Designing a nanobody against an LXG domain-containing protein

The target was an LXG domain-containing protein from Lactobacillales, possibly just one domain of it.

Target sequence: MFSKTPVELLLKDFSNLLNKCQSCFDLVTTRRYNEYLAILTTAEAYALAEKAYIRCDQNVELQTQEVADFVNAFDEFYFELKQILFHDNDDLVSFAACLKRMQDEYEGLTASFDLL

Starting nanobody sequence: EVQLVESGGGLVQPGRSLTLSCAASGSDDDIAEYGWYRQAPGKQRELVAAIGPRFPRYADSVKGRFTISRDNAKNSIYLQMNSLRPEDTALYYCARRDRSSKTYEYWGQGTQVTVSS

Co-folded model of the target and the binder:
């Protein structure tokens, strides 16, 4: 009925990103995972993140601490994912913690906004 | 152990510019969030600017005049202060935010900025 606000669009971007990060996690934690598919899925996650970052850059009202906390959680997850894919790092406990932090930050972010 | 050392403070005339630097050591990542805080005599410490890996954030009182930046290769954080005013006079601190507690837990000793005729 009404046009989506910048906040609503960002939350959709973050939800899509979180779902893609879950897919990355599921892929790389499978024994003998398909490396090409994992790299492709990682690139898709990065592209979704860039879309969200452009929205934040274009809308100063989105430049809040809560949004920054989610973005930082993704950057930590993405850093760990690259260590797994390209640098023989197999610290899955730290990697899982990064995904959990993204989930927690998303939930906190949605609670901090007055969504209808 | 994270250690933060500020530099670049001094006495400047109103309308002039000054650049503060913060050298971070013991930091192991380019995703850390840093902030510049300031405290004038008799006032509470206030956030001036913060920067994570993606976008900066500014206090309303400094928007358009101050710019925070980072150079991960030098592990350094900068605050460019343009169009300085007497009310910008304060002790400026660099700080690093702990992601788990969501508070700034690592602080430098501060560098004094004085804006006076």
């Amino acid at each position: 009925m009404f046009s989506k606000t910048p906040v609503e669009l960002l939350l959709k971007d973050f939800s899509n990103l979180l779902n893609k990060c879950q897919s990355c996690f599921d892929l790389v934690t499978t024994r003998r995972y398909n490396e090409y598919l994992a790299i492709l899925t990682t690139a898709e996650a990065y592209a979704l993140a860039e879309k969200a970052y452009i929205r934040c850059d274009q809308n100063v009202e989105l430049q809040t601490q809560e949004v920054a906390d989610f973005v930082n959680a993704f950057d930590e997850f993405y850093f760990e994912l690259k260590q797994i894919l390209f640098h023989d790092n197999d610290d899955l406990v730290s990697f899982a913690a990064c995904l959990k932090r993204m989930q927690d930050e998303y939930e906190g972010l949605t609670a901090s906004f007055d969504l209808l | 152990e994270v250690q933060l050392v500020e530099s670049g403070g001094g006495l400047v005339q109103p309308g002039r510019s000054l650049t503060l630097s913060c050298a971070a050591s013991g930091s192991d990542d380019d995703i850390a969030e840093y902030g510049w805080y300031r405290q004038a005599p008799g006032k509470q410490r206030e956030l001036v600017a913060a920067i994570g890996p993606r976008f900066p954030r500014y206090a309303d009182s400094v928007k358009g005049r101050f710019t925070i930046s980072r150079d991960n290769a030098k592990n350094s954080i900068y605050l460019q202060m343009n169009s300085l005013r007497p009310e910008d006079t304060a002790l400026y601190y660099c700080a690093r935010r702990d992601r788990s507690s969501k508070t700034y837990e690592y602080w430098g000793q501060g560098t004094q900025v004085t804006v006076s005729s």

Residues are numbered sequentially along each chain, not by an antibody scheme. The site on the target was mostly helical, with Q63 and T64 in a loop. It included the largely nonpolar Y53, C56, V67, A68, V71 and F79, the polar Q65 and N72, and the acidic D69, D75, E76 and E105. The starting nanobody met it with I31 and E33 from CDR1, with P53, R54, F55 and R57 from CDR2, and with R97, R99 and K102 from CDR3.

All structures and binding outcomes here were computed, not measured. Each candidate made one substitution in the incumbent, the best design so far, and was compared with it.

1. R57K changed a CDR2 arginine that lay against target Q63, T64 and Q65 and hydrogen-bonded to Q65. As I read the prediction, R57K was a loss for binding, and the starting design remained the incumbent. The candidate could not be placed reliably on the target, so its contacts offered no explanation, but keeping the positive charge was evidently not enough.

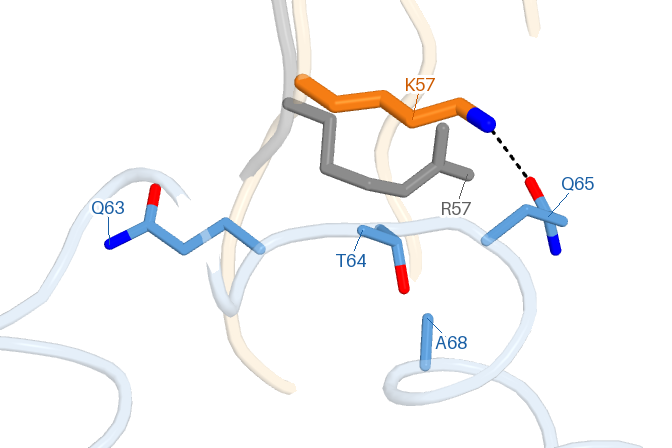
R57K is shown near target Q63, T64 and Q65, with the old side chain gray, the new one orange and target residues blue. Each close-up shows one of several predicted models, with close polar atoms joined by dashes; a bond that most other predictions lack is treated as absent in the text.

2. E33N replaced a CDR1 glutamate that hydrogen-bonded to target Q65 and N72 while sitting near the like-charged D69. Swapping in asparagine was predicted to leave a weaker binder, and E33 stayed. No dependable pose emerged. Perhaps the shorter side chain lost more in reach than it gained by removing the repulsion.

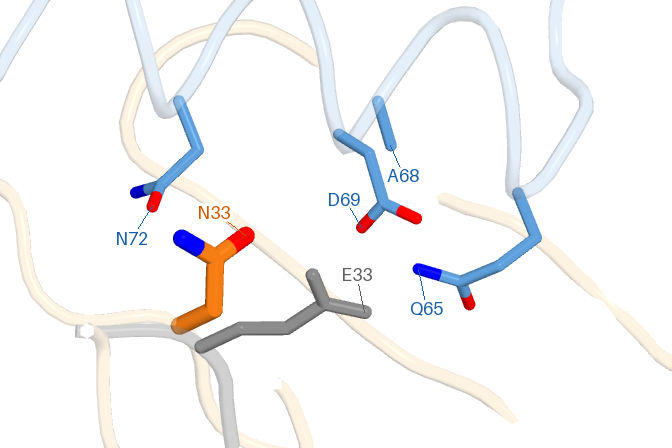
E33N is shown with target Q65, D69 and N72.

3. R54H altered a CDR2 arginine that formed salt bridges with target E50 and D75, hydrogen-bonded to Y53, and rested on Y53 and V71. With R54H, predicted binding improved, and this candidate became the incumbent. Histidine kept the packing and hydrogen-bonded to D75, although the salt bridges went, as did the bond from binder E33 to target N72. A compact polar ring may have suited this spot better than a long, flexible cation.

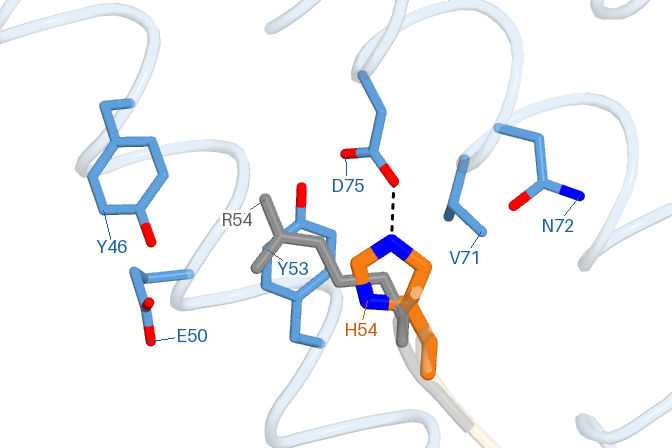
R54H is shown with target E50, Y53, V71 and D75.

4. H54L exchanged that histidine, with its packing on target Y53 and V71 and its bond to D75, for leucine. In this variant, the modelled interaction was greatly weakened, so H54 was kept. The binding pose was uncertain. Leucine has no side-chain hydrogen-bonding group, which suggested that nonpolar bulk alone was a poor match beside D75.

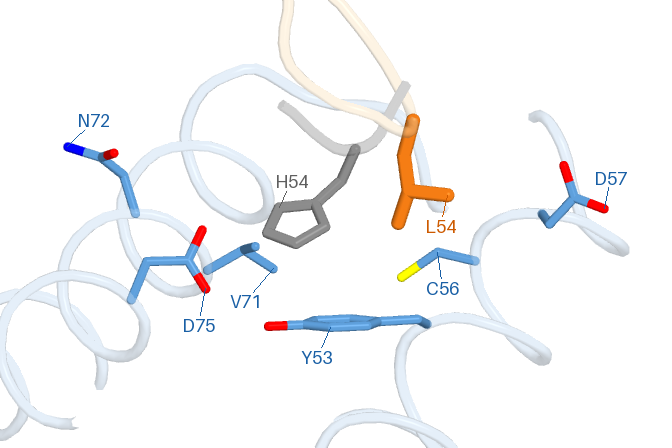
H54L is shown with target Y53, V71 and D75.

5. R99H replaced the CDR3 arginine that formed a salt bridge with target E76. The variant's predicted binding paralleled that of the incumbent, which stayed in place. Histidine lay against target N72 and E76 without the bridge, while binder P53 lost its contact with N72. The ion pair apparently added little, or the new packing made up for it.

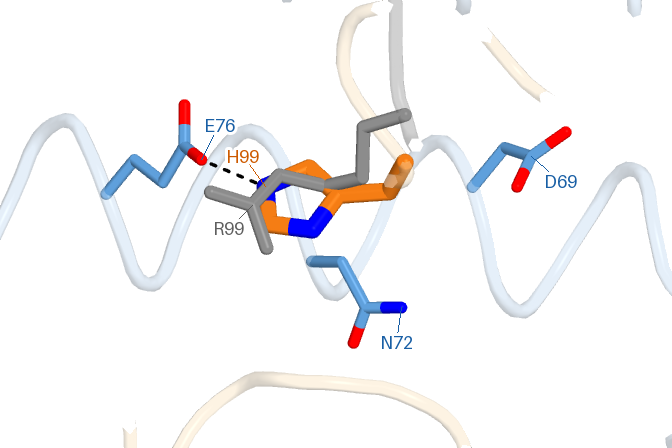
R99H is shown with target D69, N72 and E76.

6. R57L put leucine in place of the arginine that ran along target Q63, T64 and Q65 and hydrogen-bonded to Q65. By my reading, R57L was a predicted gain for binding, and the incumbent became R54H+R57L. Leucine packed against T64 and Q65 with no hydrogen bond. Given the lysine result, this stretch seemed to prefer an uncharged side chain that could lie against it.

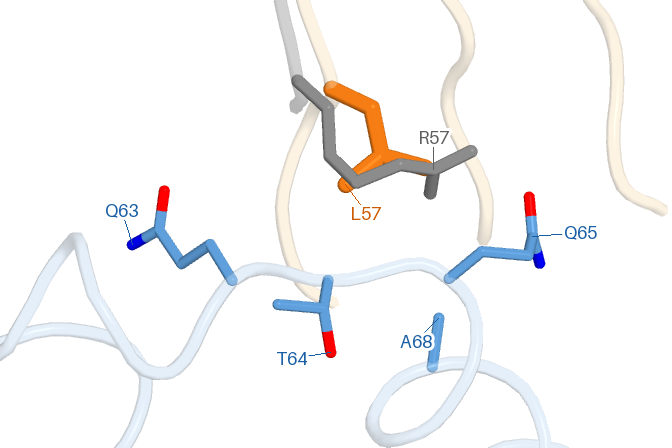
R57L is shown with target Q63, T64, Q65 and A68.

7. R99K substituted lysine for the arginine that both touched target E76 and paired with its charge. The swap was expected to leave about an equally good binder, and it was not carried forward. Lysine still contacted E76 but made no salt bridge, and binder I31 lost contact with target D75. Again the bridge looked dispensable.

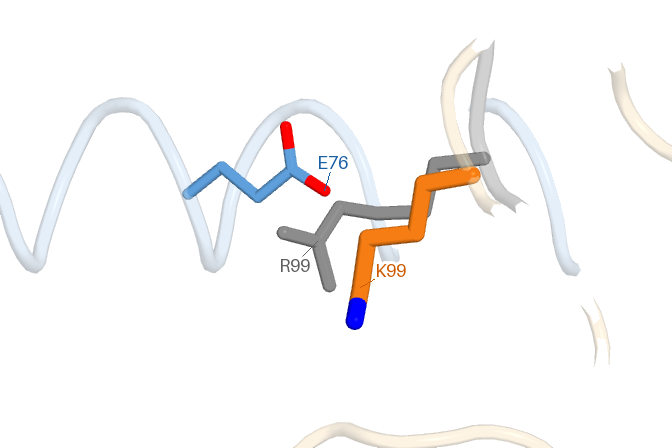
R99K is shown beside target E76.

8. L57Q placed a polar amide where leucine rested on target T64 and Q65. Computed binding was essentially unaffected, and L57 stayed. Glutamine kept that packing and added hydrogen bonds to Q65, including its backbone. Such bonds replace ones made with water, which may be why they brought no net benefit.

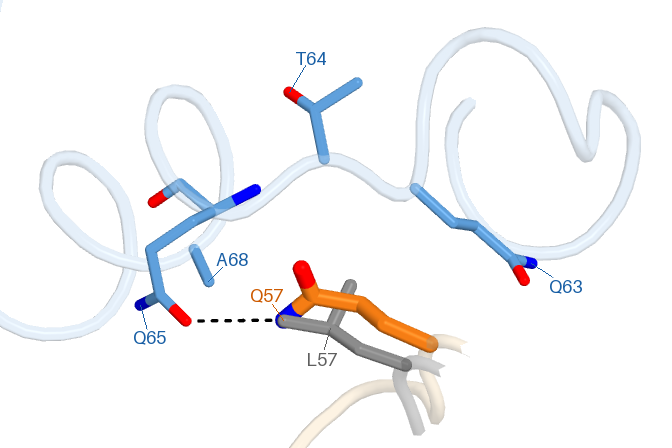
L57Q is shown with target Q63, T64 and Q65.

9. F55P changed the CDR2 phenylalanine seated against target C56, Q63, V67 and A68. In the F55P variant, the predicted interaction was much weakened, and the incumbent held. Proline only grazed target Y53 and C56, and binder H54 lost its packing on Y53 and its hold on D75, despite some new contacts around the loop. Proline probably both left the nonpolar patch uncovered and distorted the neighbouring backbone.

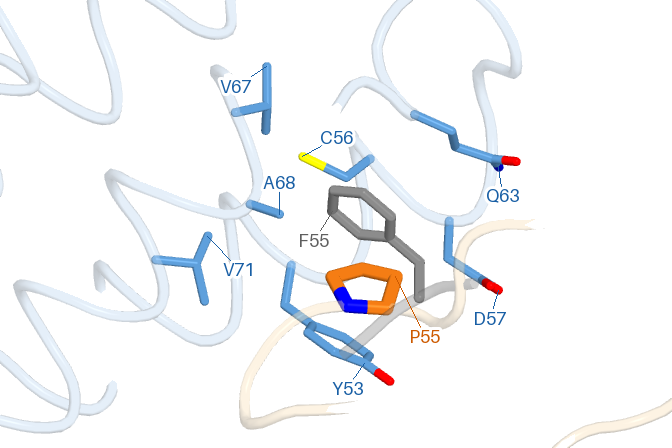
F55P is shown with target Y53, C56, Q63, V67 and A68.

10. F55G removed the same side chain from target C56, Q63, V67 and A68 altogether. This variant's modelled binding fell far short of the incumbent's, and it was set aside. No trustworthy pose was found. Since flexible glycine and rigid proline both fared badly, the loss of nonpolar bulk was the simplest shared explanation.

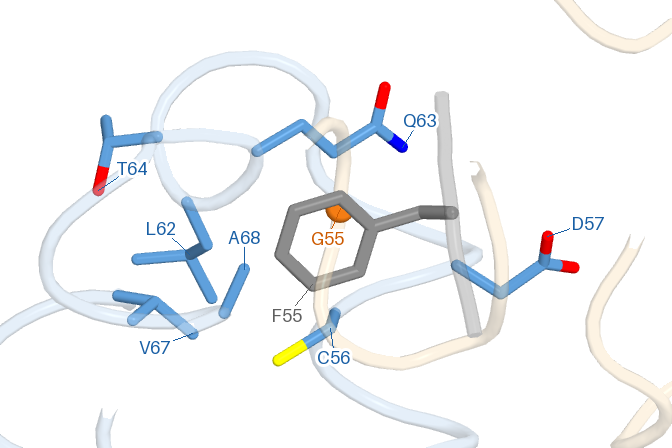
F55G is shown with target C56, Q63, V67 and A68.

11. H54Q replaced the histidine, which now packed against target Y53, V71 and D75 and hydrogen-bonded to D75. As I saw the prediction, H54Q was a loss for binding, so histidine remained. Glutamine retained Y53 and V71 but no longer engaged D75. Polarity alone seemed insufficient, and the rigid ring may have positioned its hydrogen-bonding group more effectively.

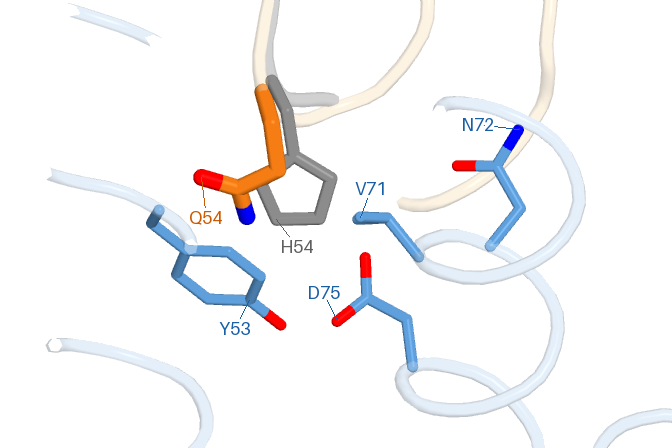
H54Q is shown with target Y53, V71, N72 and D75.

12. R97L altered a CDR3 arginine that leaned on target Q65 and formed a salt bridge with D69. Swapping in leucine was predicted to leave a far weaker binder, and R97 was kept. Leucine found no lasting contact. Binder E33 also lost its bond to Q65, while binder K102 lost a salt bridge to D69 and sat near the like-charged target R101. The arginine appeared to organize a wider polar network.

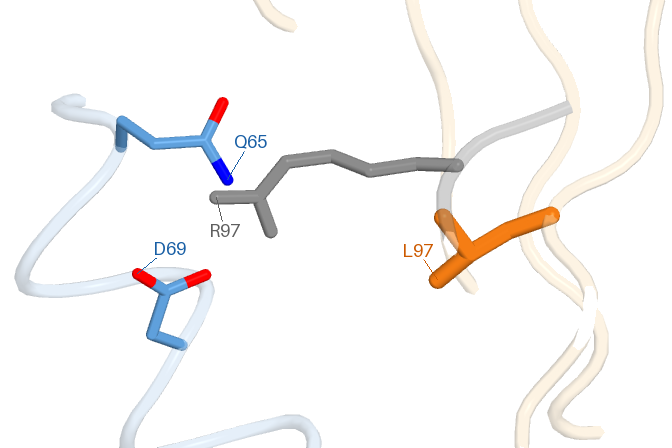
R97L is shown with target Q65 and D69.

13. R99I put a branched nonpolar residue in place of the arginine packed and paired with target E76. Predicted binding was largely unaffected, and the incumbent stood. Isoleucine still touched E76, though that salt bridge vanished, along with the one from binder K102 to target D69. Position 99 apparently did not need a charge.

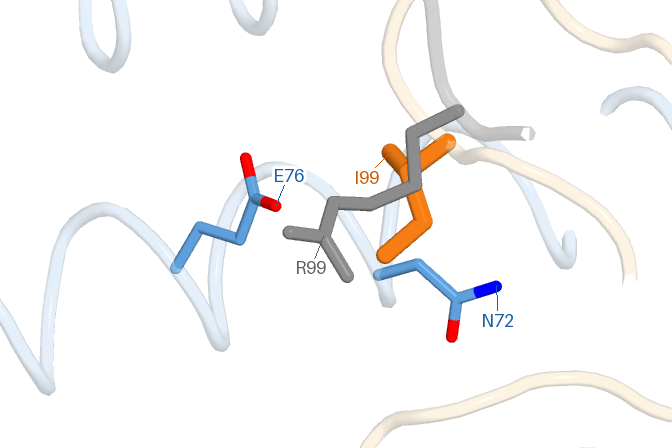
R99I is shown with target N72 and E76.

14. R97H introduced histidine where arginine contacted target Q65 and bridged to D69. In this variant, the computed interaction was sharply weakened, and arginine stayed. Like leucine, histidine made no persistent contact with the target. Shorter and mostly neutral, it probably lacked both the reach and the charge to pair with D69.

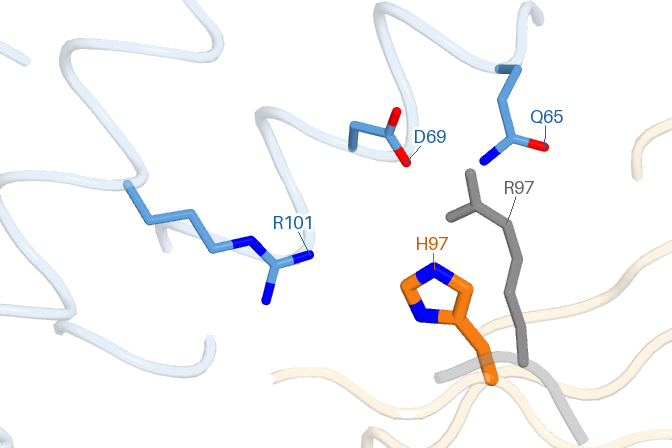
R97H is shown with target Q65, D69 and R101.

15. L57D exchanged the leucine lying on target T64 and Q65 for aspartate. The variant underperformed the incumbent by a wide margin in predicted binding and was dropped. Its placement was too uncertain for contacts to be read. A short carboxylate would probably pack poorly, be costly to strip of water and be unwelcome at an acidic site.

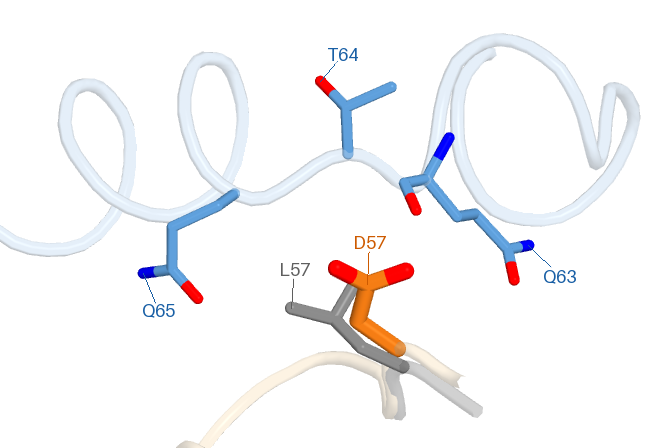
L57D is shown with target Q63, T64 and Q65.

16. F55M replaced the ring resting on target C56, Q63, V67 and A68 with methionine. The way I read it, F55M was a predicted gain for binding, and it joined the incumbent. Methionine kept those partners and also reached V71. Binder H54 gave up V71 but hydrogen-bonded to target Y53, binder I31 traded target D75 for F79, and binder P53 picked up D75, while binder E33 lost its bond to Q65. A flexible nonpolar chain may have fitted the patch more closely and let its neighbours resettle.

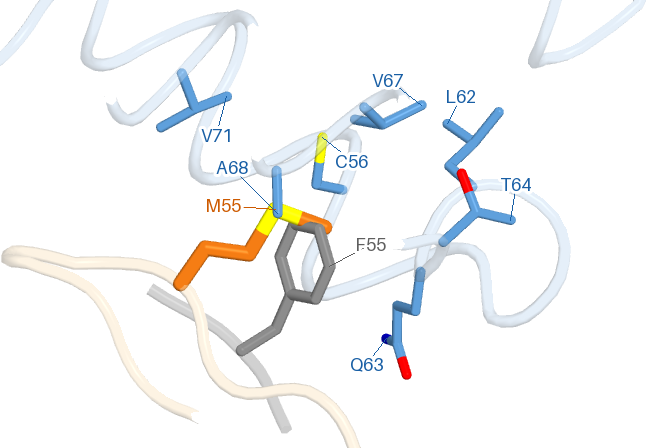
F55M is shown with target C56, Q63, V67, A68 and V71.

17. D28T changed a CDR1 aspartate that only brushed target F79. Swapping in threonine left an about equally good binder in the prediction, and D28 was retained. Threonine had no stable contact with the target, so the position was probably too peripheral for this change to matter.

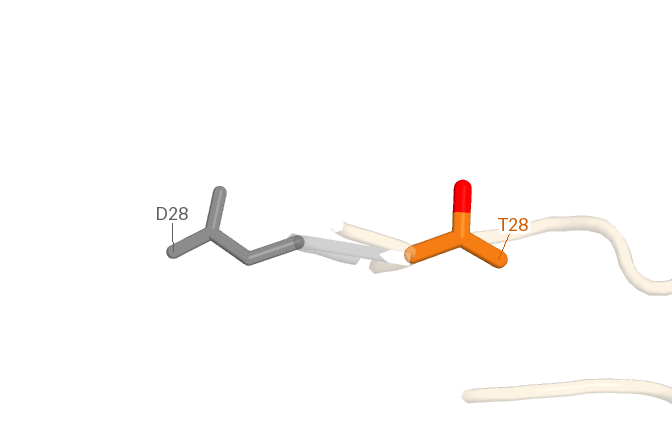
D28T is shown with the old binder laid onto the new pose and no target residue close enough to draw.

18. G52T added a side chain to a CDR2 glycine that lay just within reach of target N72. With G52T, predicted binding suffered greatly, and glycine stayed. Threonine packed against N72, while binder E33 lost its packing there. Binder I31 returned from target F79 to D75 and binder P53 left D75, although binder E33 and H54 regained target Q65 and V71, respectively. The branched residue may have crowded the interface or strained the loop, but the contacts alone did not explain so large a loss.

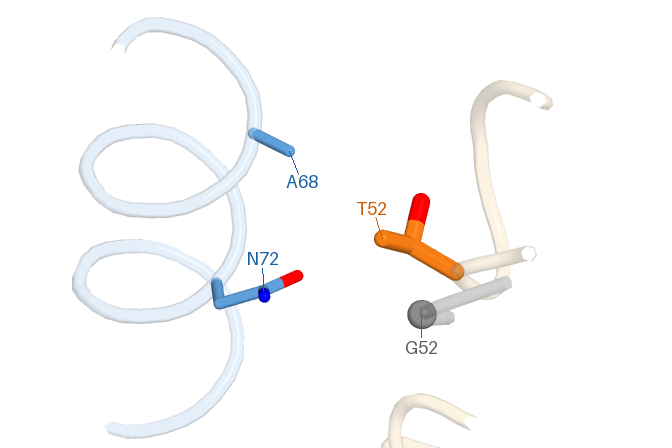
G52T is shown with target A68 and N72.

The best design overall was R54H+F55M+R57L, with all its substitutions in CDR2. Its predicted binding was far better than that of the starting nanobody, although confidence in the modelled interface was only moderate.

Final nanobody sequence: EVQLVESGGGLVQPGRSLTLSCAASGSDDDIAEYGWYRQAPGKQRELVAAIGPHMPLYADSVKGRFTISRDNAKNSIYLQMNSLRPEDTALYYCARRDRSSKTYEYWGQGTQVTVSS

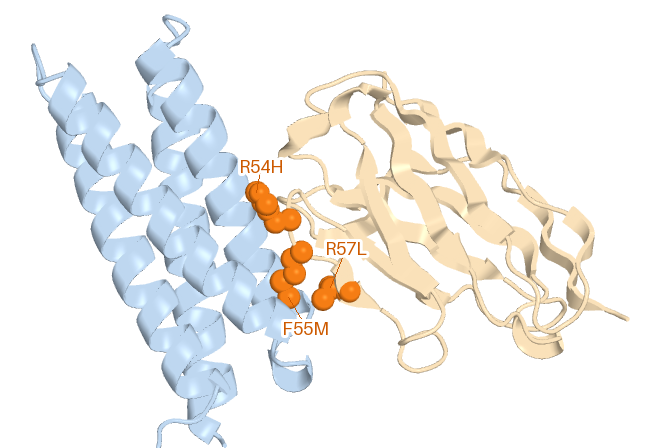
The whole final complex is shown with the target pale blue, the binder pale orange and the side chains of R54H+F55M+R57L as orange spheres.

The predictions favored a closely fitted CDR2. At binder position 54 they preferred histidine, a compact polar ring that finally hydrogen-bonded to target Y46, Y53 and D75, over arginine, glutamine or leucine. Position 55 called for a sizeable nonpolar side chain, methionine ahead of phenylalanine, to cover target C56, V67, A68 and V71. Position 57 did best with an uncharged, medium-sized residue, leucine or glutamine, along target T64 and Q65.

Elsewhere in the binder, they favored arginine at 97, paired with target D69, and glutamate over asparagine at 33. Position 99 tolerated varied side chains despite its salt bridge, and position 28 accepted threonine. Binder I31, P53 and K102 also contacted the target but were never varied. The changes to avoid, by these predictions, were proline or glycine at 55, leucine at 54, a charge at 57 (especially a negative one), a shorter and uncharged residue at 97, and threonine in place of the glycine at 52.